# Designing a minibinder for a Pedobacter AraC-type protein

The target is an AraC-type DNA-binding protein from Pedobacter.

Target sequence: MKTEELWFKKPRLNQAGKADLENFMQENFRLNLEVKELALLTGRSLATFKRDFEKTFRTSPKRWIQQRRLEEAFIMIKEQGKRPSEVYDELGFESFSHFSFSFKQYFGTNPSNIQSSRFIPVMLNQNK

Starting minibinder: SSYDLKGYSKAEIFEILVKELTNVINEVLKKYGVNPGNVYLDIEDKKLIPLFLDKEGRLIFRIEIEIDLDNVDLEKIKEELRRKLEEALEERR

Predicted starting complex, target first:
């Protein structure tokens, strides 16, 4: 573990609006920080953080972090060719079983399946 | 359907399915003027799951369609995909 390199990225505090929370969360979703710690780092009480977060993202901080980690896992497995067993730990999931279950619930399929020949990229036409 | 699937191998049927579903997806996306980032087809024995991602790789939505790869009804699958995709795009307009 590289503790100093995994330290949180200090937020740019401006008007404490929607873009503020979004930037902070996109920079720090990989870190295993408790919600109360995320609140503190954004200059908010826990209650205010949860309220502002749900207003901004329409979901809870824990649910958002899990979904964002699942989306990153998809990129790592599909685009970077990484093994699911390597990915879950790097992204902060507590176990492979929980990761696999959550991944399937979110994407509808197992993490290993997205590298299958039956998981086909669609060639999209360009639209306006 | 315009395809008679009798006599085709499973691999050929799979390729036809991918092509035809890609055409449906592109046709509907054009109709709605929508440009996702990546779209994937997860084609399993009993279900088809199209995944629609934005340009940042975030899941916008997914669709689930019951199918049977051992007995493909191409026109039924295309019709159901079109209906569900249009429904999803209407909800997001």
């Amino acid at each position: 573990m590289k503790t100093e390199e995994l330290w949180f990225k200090k937020p740019r505090l401006n008007q404490a609006g929607k873009a503020d929370l979004e930037n902070f969360m996109q920079e720090n979703f990989r870190l295993n920080l408790e919600v109360k710690e995320l609140a503190l780092l954004t200059g908010r009480s826990l209650a205010t953080f949860k309220r502002d977060f749900e207003k901004t993202f329409r979901t809870s901080p824990k649910r958002w972090i899990q979904q964002r980690r699942l989306e990153e896992a998809f990129i790592m497995i599909k685009e970077q060719g990484k093994r699911p067993s390597e990915v879950y730990d790097e992204l902060g999931f507590e176990s492979f079983s929980h990761f696999s279950f959550s991944f399937k619930q979110y994407f509808g399929t197992n993490p290993s399946n997205i590298q299958s020949s039956r998981f086909i990229p669609v060639m999209l036409n360009q639209n306006k | 359907s315009s395809y008679d699937l009798k006599g085709y191998s499973k691999a050929e049927i799979f390729e036809i399915l991918v092509k035809e579903l890609t055409n449906v997806i592109n046709e509907v996306l054009k109709k709605y003027g929508v440009n996702p980032g990546n779209v994937y087809l997860d084609i399993e024995d009993k279900k088809l799951i199209p995944l629609f991602l934005d340009k940042e790789g975030r899941l916008i939505f997914r669709i689930e369609i019951e199918i049977d790869l051992d007995n493909v009804d191409l026109e039924k699958i295309k019709e159901e995909l079109r209906r569900k995709l249009e429904e999803a795009l209407e909800e997001r307009r």

All structures here are computed models, and all binding outcomes are predictions rather than measurements.

## 1. D42N and E91K

The binder's Asp42, on strand 1, hydrogen-bonds to the target's Thr109 and Asn113 and rests against Phe119. Binder Glu91, on helix 2, has no lasting contact. What happens when both acids are replaced?

Result: The mutant is predicted to bind much more tightly and becomes the working design. Asn42 keeps the old contacts and adds packing against Thr109, while Lys91 stays clear. Reduced negative charge may help, but neither edit can be credited alone.

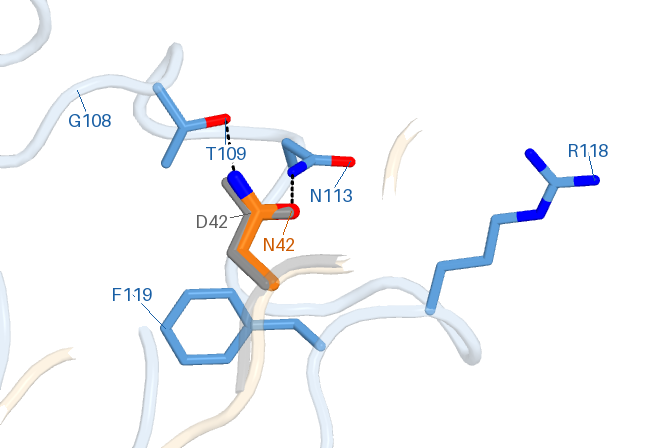
D42N beside target Thr109, Asn113 and Phe119, with the old side chain gray, the new one orange and target residues blue. Only one of the repeated predictions is pictured each time, with dashes for its possible hydrogen bonds; the text goes by what most predictions agree on, which may be fewer bonds.

## 2. I25Q and G33S

On binder helix 1, Ile25 leans against target Val122; the binder's loop residue Gly33 grazes target Asn127. How do polar replacements fare?

Result: Predicted binding is reduced, so neither edit is kept. Gln25 only skims target residues 120–122, Ser33 makes no steady contact, and the binder shifts position. Glutamine probably suits this hydrophobic patch poorly.

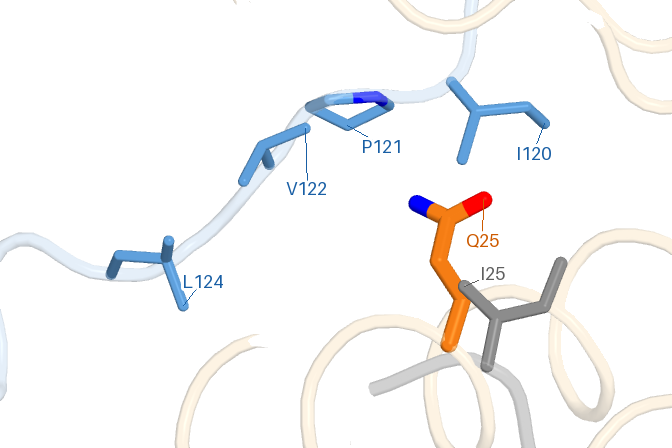
I25Q near target Ile120, Pro121 and Val122.

## 3. L41V and L59M

Binder Leu41, on strand 1, pairs its backbone with target Ile120 and contacts Val122. The binder's loop residue Leu59 lies against target Tyr106 and Phe107, its backbone hydrogen-bonded to Glu71. Will other hydrophobic residues serve?

Result: The pair is computed to be unfavorable and is dropped. Val41 keeps the pairing but misses Val122, presumably being too short. Met59 retains the aromatic contacts but loses the Glu71 bond. Either change could matter.

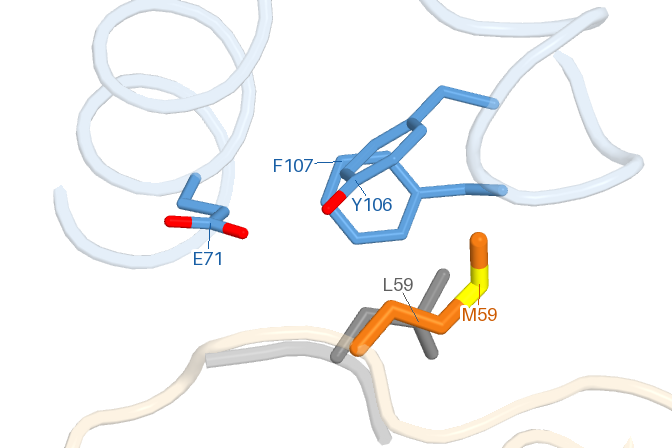
L59M with target Glu71, Tyr106 and Phe107.

## 4. D45E

Asp45, in a binder loop, forms a salt bridge with target Arg118. Does a longer acid make a difference?

Result: Predicted binding is essentially unchanged, and Asp45 stays. Glu45 makes the same bridge, suggesting that the site accommodates either length.

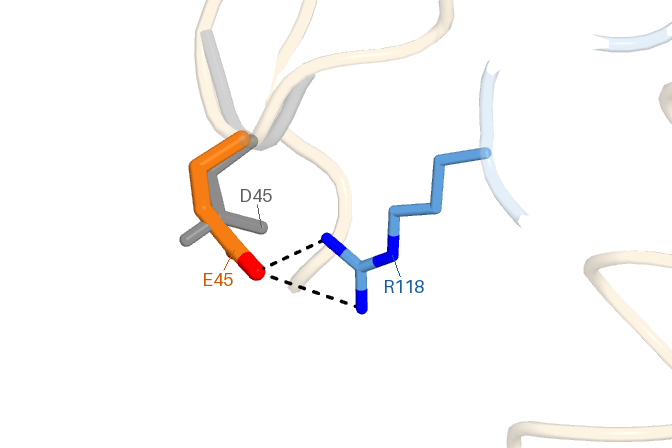
D45E beside target Arg118.

## 5. N35G and L59M

Asn35, in a binder loop, hydrogen-bonds to and rests on target Asn127. What follows when it becomes glycine and methionine again replaces binder Leu59, against the target's Tyr106 and Phe107?

Result: This mutant is predicted to bind more weakly and is set aside. Gly35 merely brushes target Gln126, and binder Pro36 leaves target Leu124. Met59 keeps all of leucine's contacts this time, so a loosened loop around Gly35 is plausible, though methionine is not cleared.

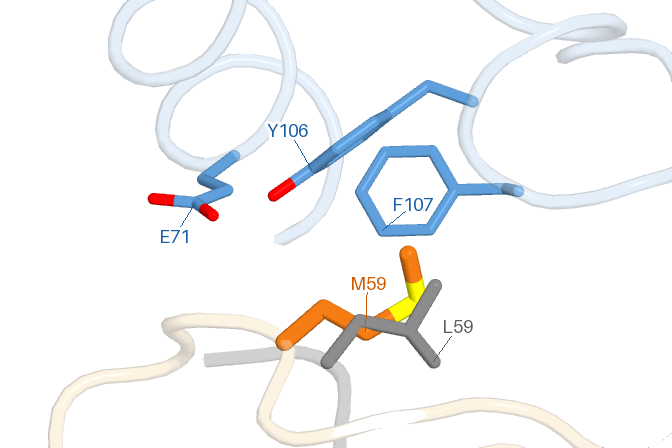
L59M alongside target Glu71, Tyr106 and Phe107.

## 6. L53F

Leu53, on binder strand 2, sits against target Phe74. What does an aromatic ring do here?

Result: Predicted binding is improved, and L53F joins the working design. Phe53 touches both Phe74 and Phe107 of the target, so the larger ring likely fills the space between them better. Elsewhere, binder Arg58 gains packing against target Arg68, while binder Asn42 loses its bond to target Thr109.

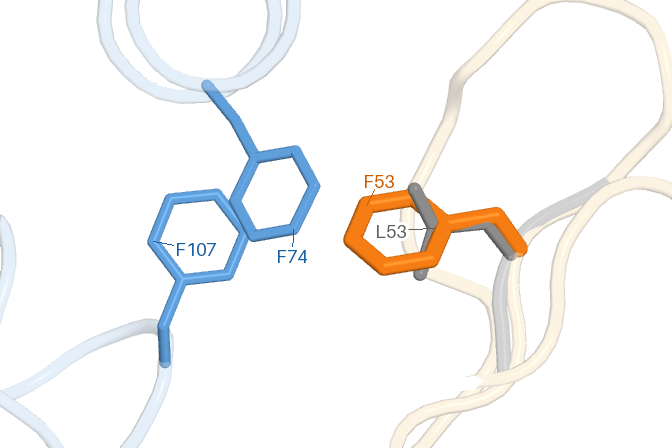
L53F with target Phe74 and Phe107.

## 7. D45Q and L59N

Binder Asp45 pairs with target Arg118, and binder Leu59 covers target Tyr106 and Phe107. Can neutral amides stand in for both?

Result: The edits are computed to be strongly unfavorable and are discarded. Gln45 hardly reaches Arg118. Asn59 keeps leucine's contacts and adds packing on target Glu71, but burying an amide against aromatic rings may be costly.

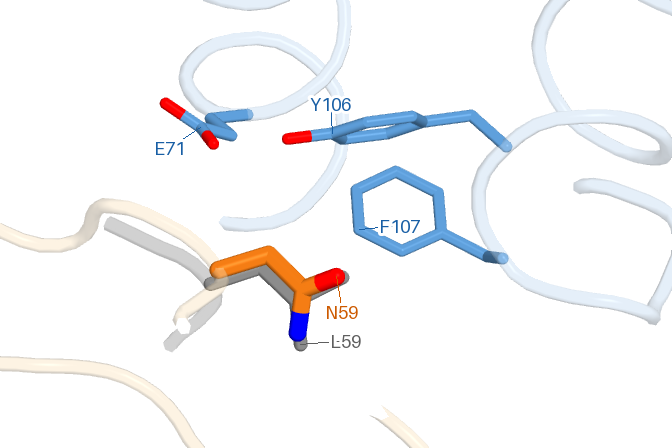
L59N among target Glu71, Tyr106 and Phe107.

## 8. G37Q

Gly37, on binder strand 1, makes only glancing contact with target Leu124. What does adding a side chain change?

Result: Predicted binding stays about level, and Gly37 remains. Gln37 likewise only grazes Leu124. Binder Pro36 and Asn38 lose contacts with target Leu124 and Glu79, respectively, which suggests those contacts contribute little.

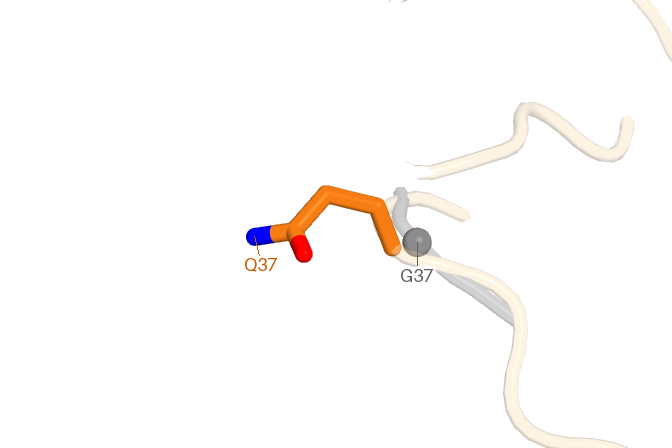
G37Q, with no target residue near enough to be drawn.

## 9. L29E and E44K

Leu29, on binder helix 1, lightly touches target Leu124, and the binder's loop residue Glu44 hydrogen-bonds to target Thr109. How does adding one charge and reversing another play out?

Result: The mutant is predicted to bind far more weakly and is not adopted. No reliable bound arrangement emerges, leaving no contacts to interpret. Glu29 might disturb hydrophobic packing, or Lys44 might be repelled by nearby target Lys104 and Arg118.

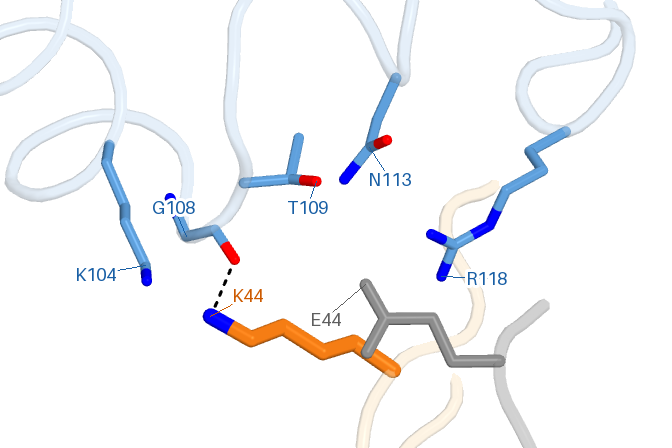
E44K near target Lys104, Thr109 and Arg118.

## 10. L41D and N42D

Binder Leu41 pairs with target Ile120 and contacts Val122; binder Asn42 bonds to target Asn113 and rests on Phe119. What if both become aspartate?

Result: Predicted binding is sharply reduced, and the working design stands. The complex cannot be modeled with confidence. D42N is undone, and Asp41 presumably brings charge into a hydrophobic site while favoring strand structure less than leucine.

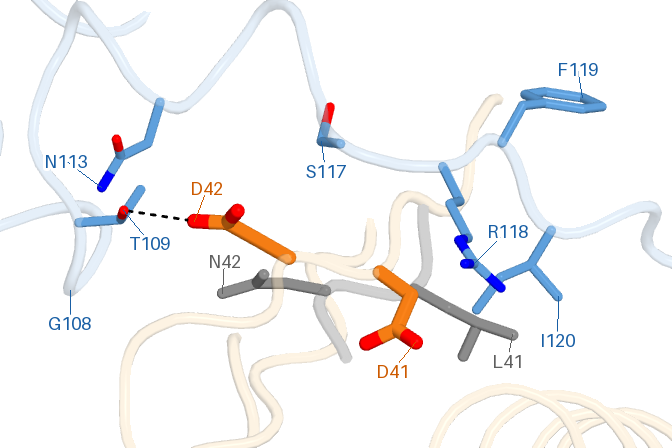
L41D and N42D near target Asn113, Phe119 and Ile120.

## 11. K30L and R62S

Lys30, on binder helix 1, has no steady target contact. Arg62, on binder strand 3, hydrogen-bonds to the backbone of target Gln105 and Tyr106 and lies against Phe107 and Gly108. Can leucine and serine take their places?

Result: The mutant is predicted to bind more weakly, so both originals stay. Neither new residue engages the target. Serine's short reach is the likelier cause, since all of arginine's contacts disappear.

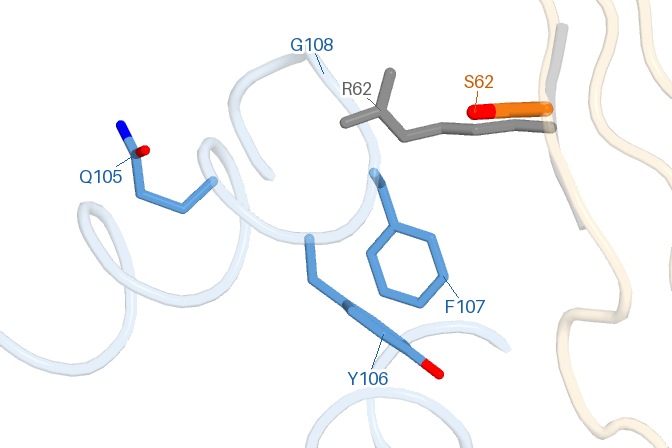
R62S with target Gln105, Tyr106, Phe107 and Gly108.

## 12. N26Y and L29H

On binder helix 1, Asn26 hydrogen-bonds to the backbone of target Met123 and Asn125 and contacts Leu124, which binder Leu29 also brushes. How do two rings fit here?

Result: The combination is computed to be unfavorable and is left behind. Tyr26 touches Leu124 without the hydrogen bonds, and His29 has no lasting contact. Asparagine's compact amide probably suits the exposed backbone better.

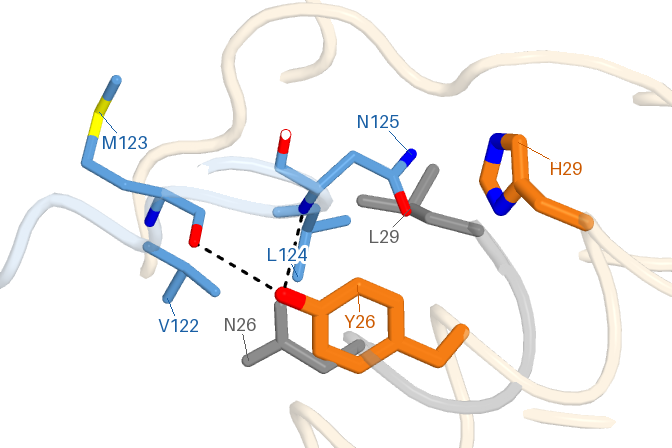
N26Y and L29H near target Met123, Leu124 and Asn125.

## 13. Y40V and E44D

Tyr40, on binder strand 1, nestles among target Phe74, Lys78, Phe119 and Pro121, while binder Glu44 bonds to target Thr109. What comes of shrinking both?

Result: Predicted binding is greatly reduced, and neither edit is retained. Val40 reaches only Phe119, and Asp44 loses Thr109, just grazing target Ser117. The space vacated by the ring may explain much of the loss.

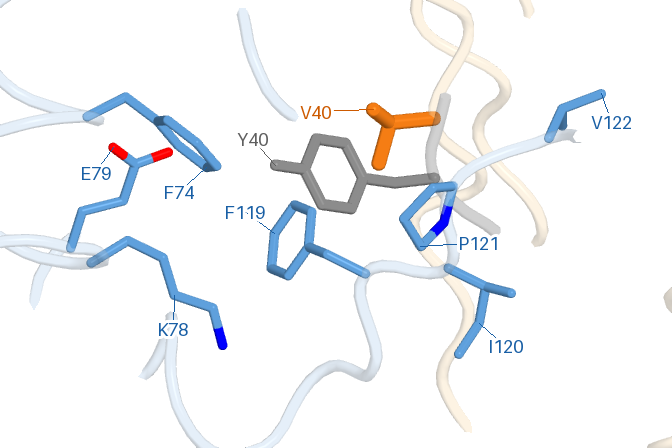
Y40V among target Phe74, Lys78, Phe119 and Pro121.

## 14. D45N and R62E

Binder Asp45 bridges to target Arg118, and binder Arg62 bonds to the backbone of target Gln105 and Tyr106. What if the first is neutralized and the second reversed in charge?

Result: The mutant is predicted to bind much more weakly and is passed over. Asn45 still hydrogen-bonds to Arg118, but Glu62 scarcely meets target Tyr106 and Phe107. A carboxylate cannot donate hydrogen bonds to backbone carbonyls, making R62E the stronger suspect.

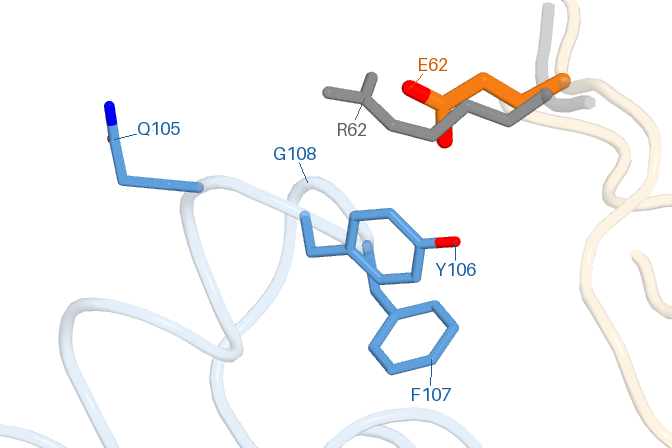
R62E beside target Gln105, Tyr106 and Phe107.

## 15. D45S

Here serine alone replaces binder Asp45, the salt-bridge partner of target Arg118. How much does that bridge matter?

Result: Predicted binding holds roughly steady, and Asp45 is kept. Ser45 has almost no contact with Arg118, so the bridge appears dispensable. This points toward L59N and R62E as the main costs in mutants 7 and 14.

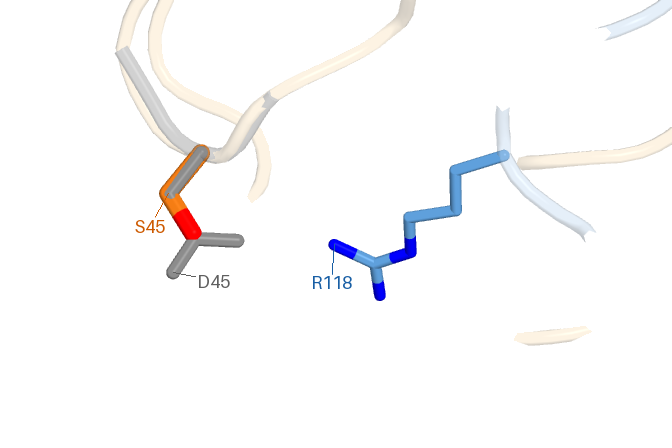
D45S next to target Arg118.

## 16. Y40L

Binder Tyr40 contacts target Phe74, Lys78, Phe119 and Pro121. Can leucine, hydrophobic but without a ring, do the same job?

Result: This edit is computed to be highly unfavorable and is not kept. The model finds no dependable placement for the binder. Taken with the valine mutant, this suggests that the site needs tyrosine's broad ring and reach.

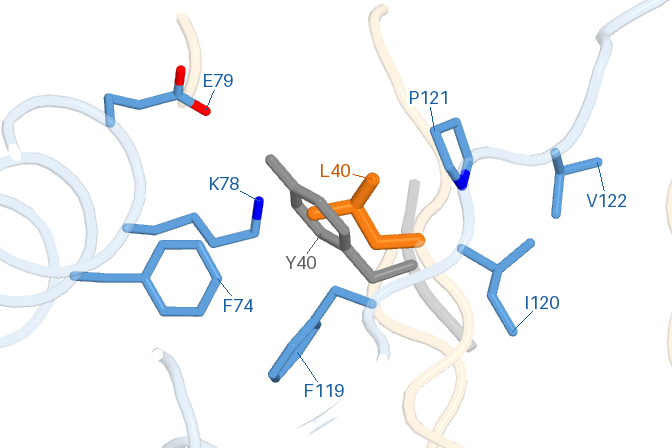
Y40L with target Phe74, Lys78, Phe119 and Pro121.

## What this target wants from a binder

The best design carries D42N, L53F and E91K. Its interface is confidently modeled, and it is predicted to bind much more tightly than the starting design.

Final sequence: SSYDLKGYSKAEIFEILVKELTNVINEVLKKYGVNPGNVYLNIEDKKLIPLFFDKEGRLIFRIEIEIDLDNVDLEKIKEELRRKLEEALEKRR

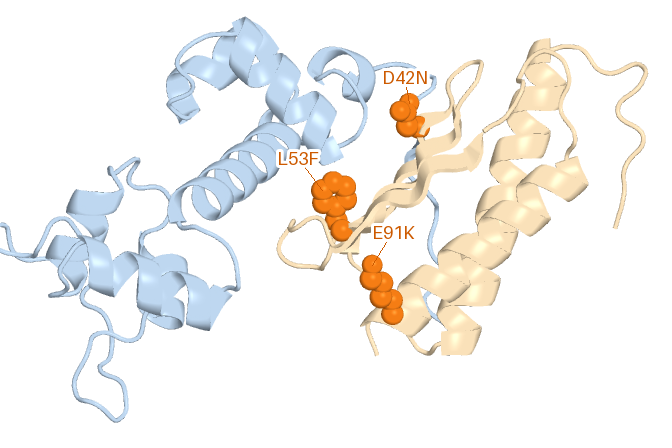
The whole final complex, with the target pale blue, the binder pale orange and the changed side chains as orange spheres.

The predictions favor a binder strand whose residues 39, 41 and 43 pair backbones with target Val122, Ile120 and Arg118. They also favor binder aromatics Tyr40 and Phe53 against the target's Phe74, Phe107 and Phe119, the clearest evidence from single edits.

Paired edits suggest keeping the binder's hydrophobic Ile25 and Leu41 against target Val122, and its Leu59 against target Tyr106 and Phe107. They likewise support binder Asn26 and Arg62 as hydrogen-bond partners for the target's backbone, and Asn42 together with Lys91. Binder positions 37 and 45 tolerate the single edits tried.

The predictions argue against smaller aliphatic residues at binder position 40 and, less certainly, against polar residues at 25, 41 or 59 and short or acidic ones at 62.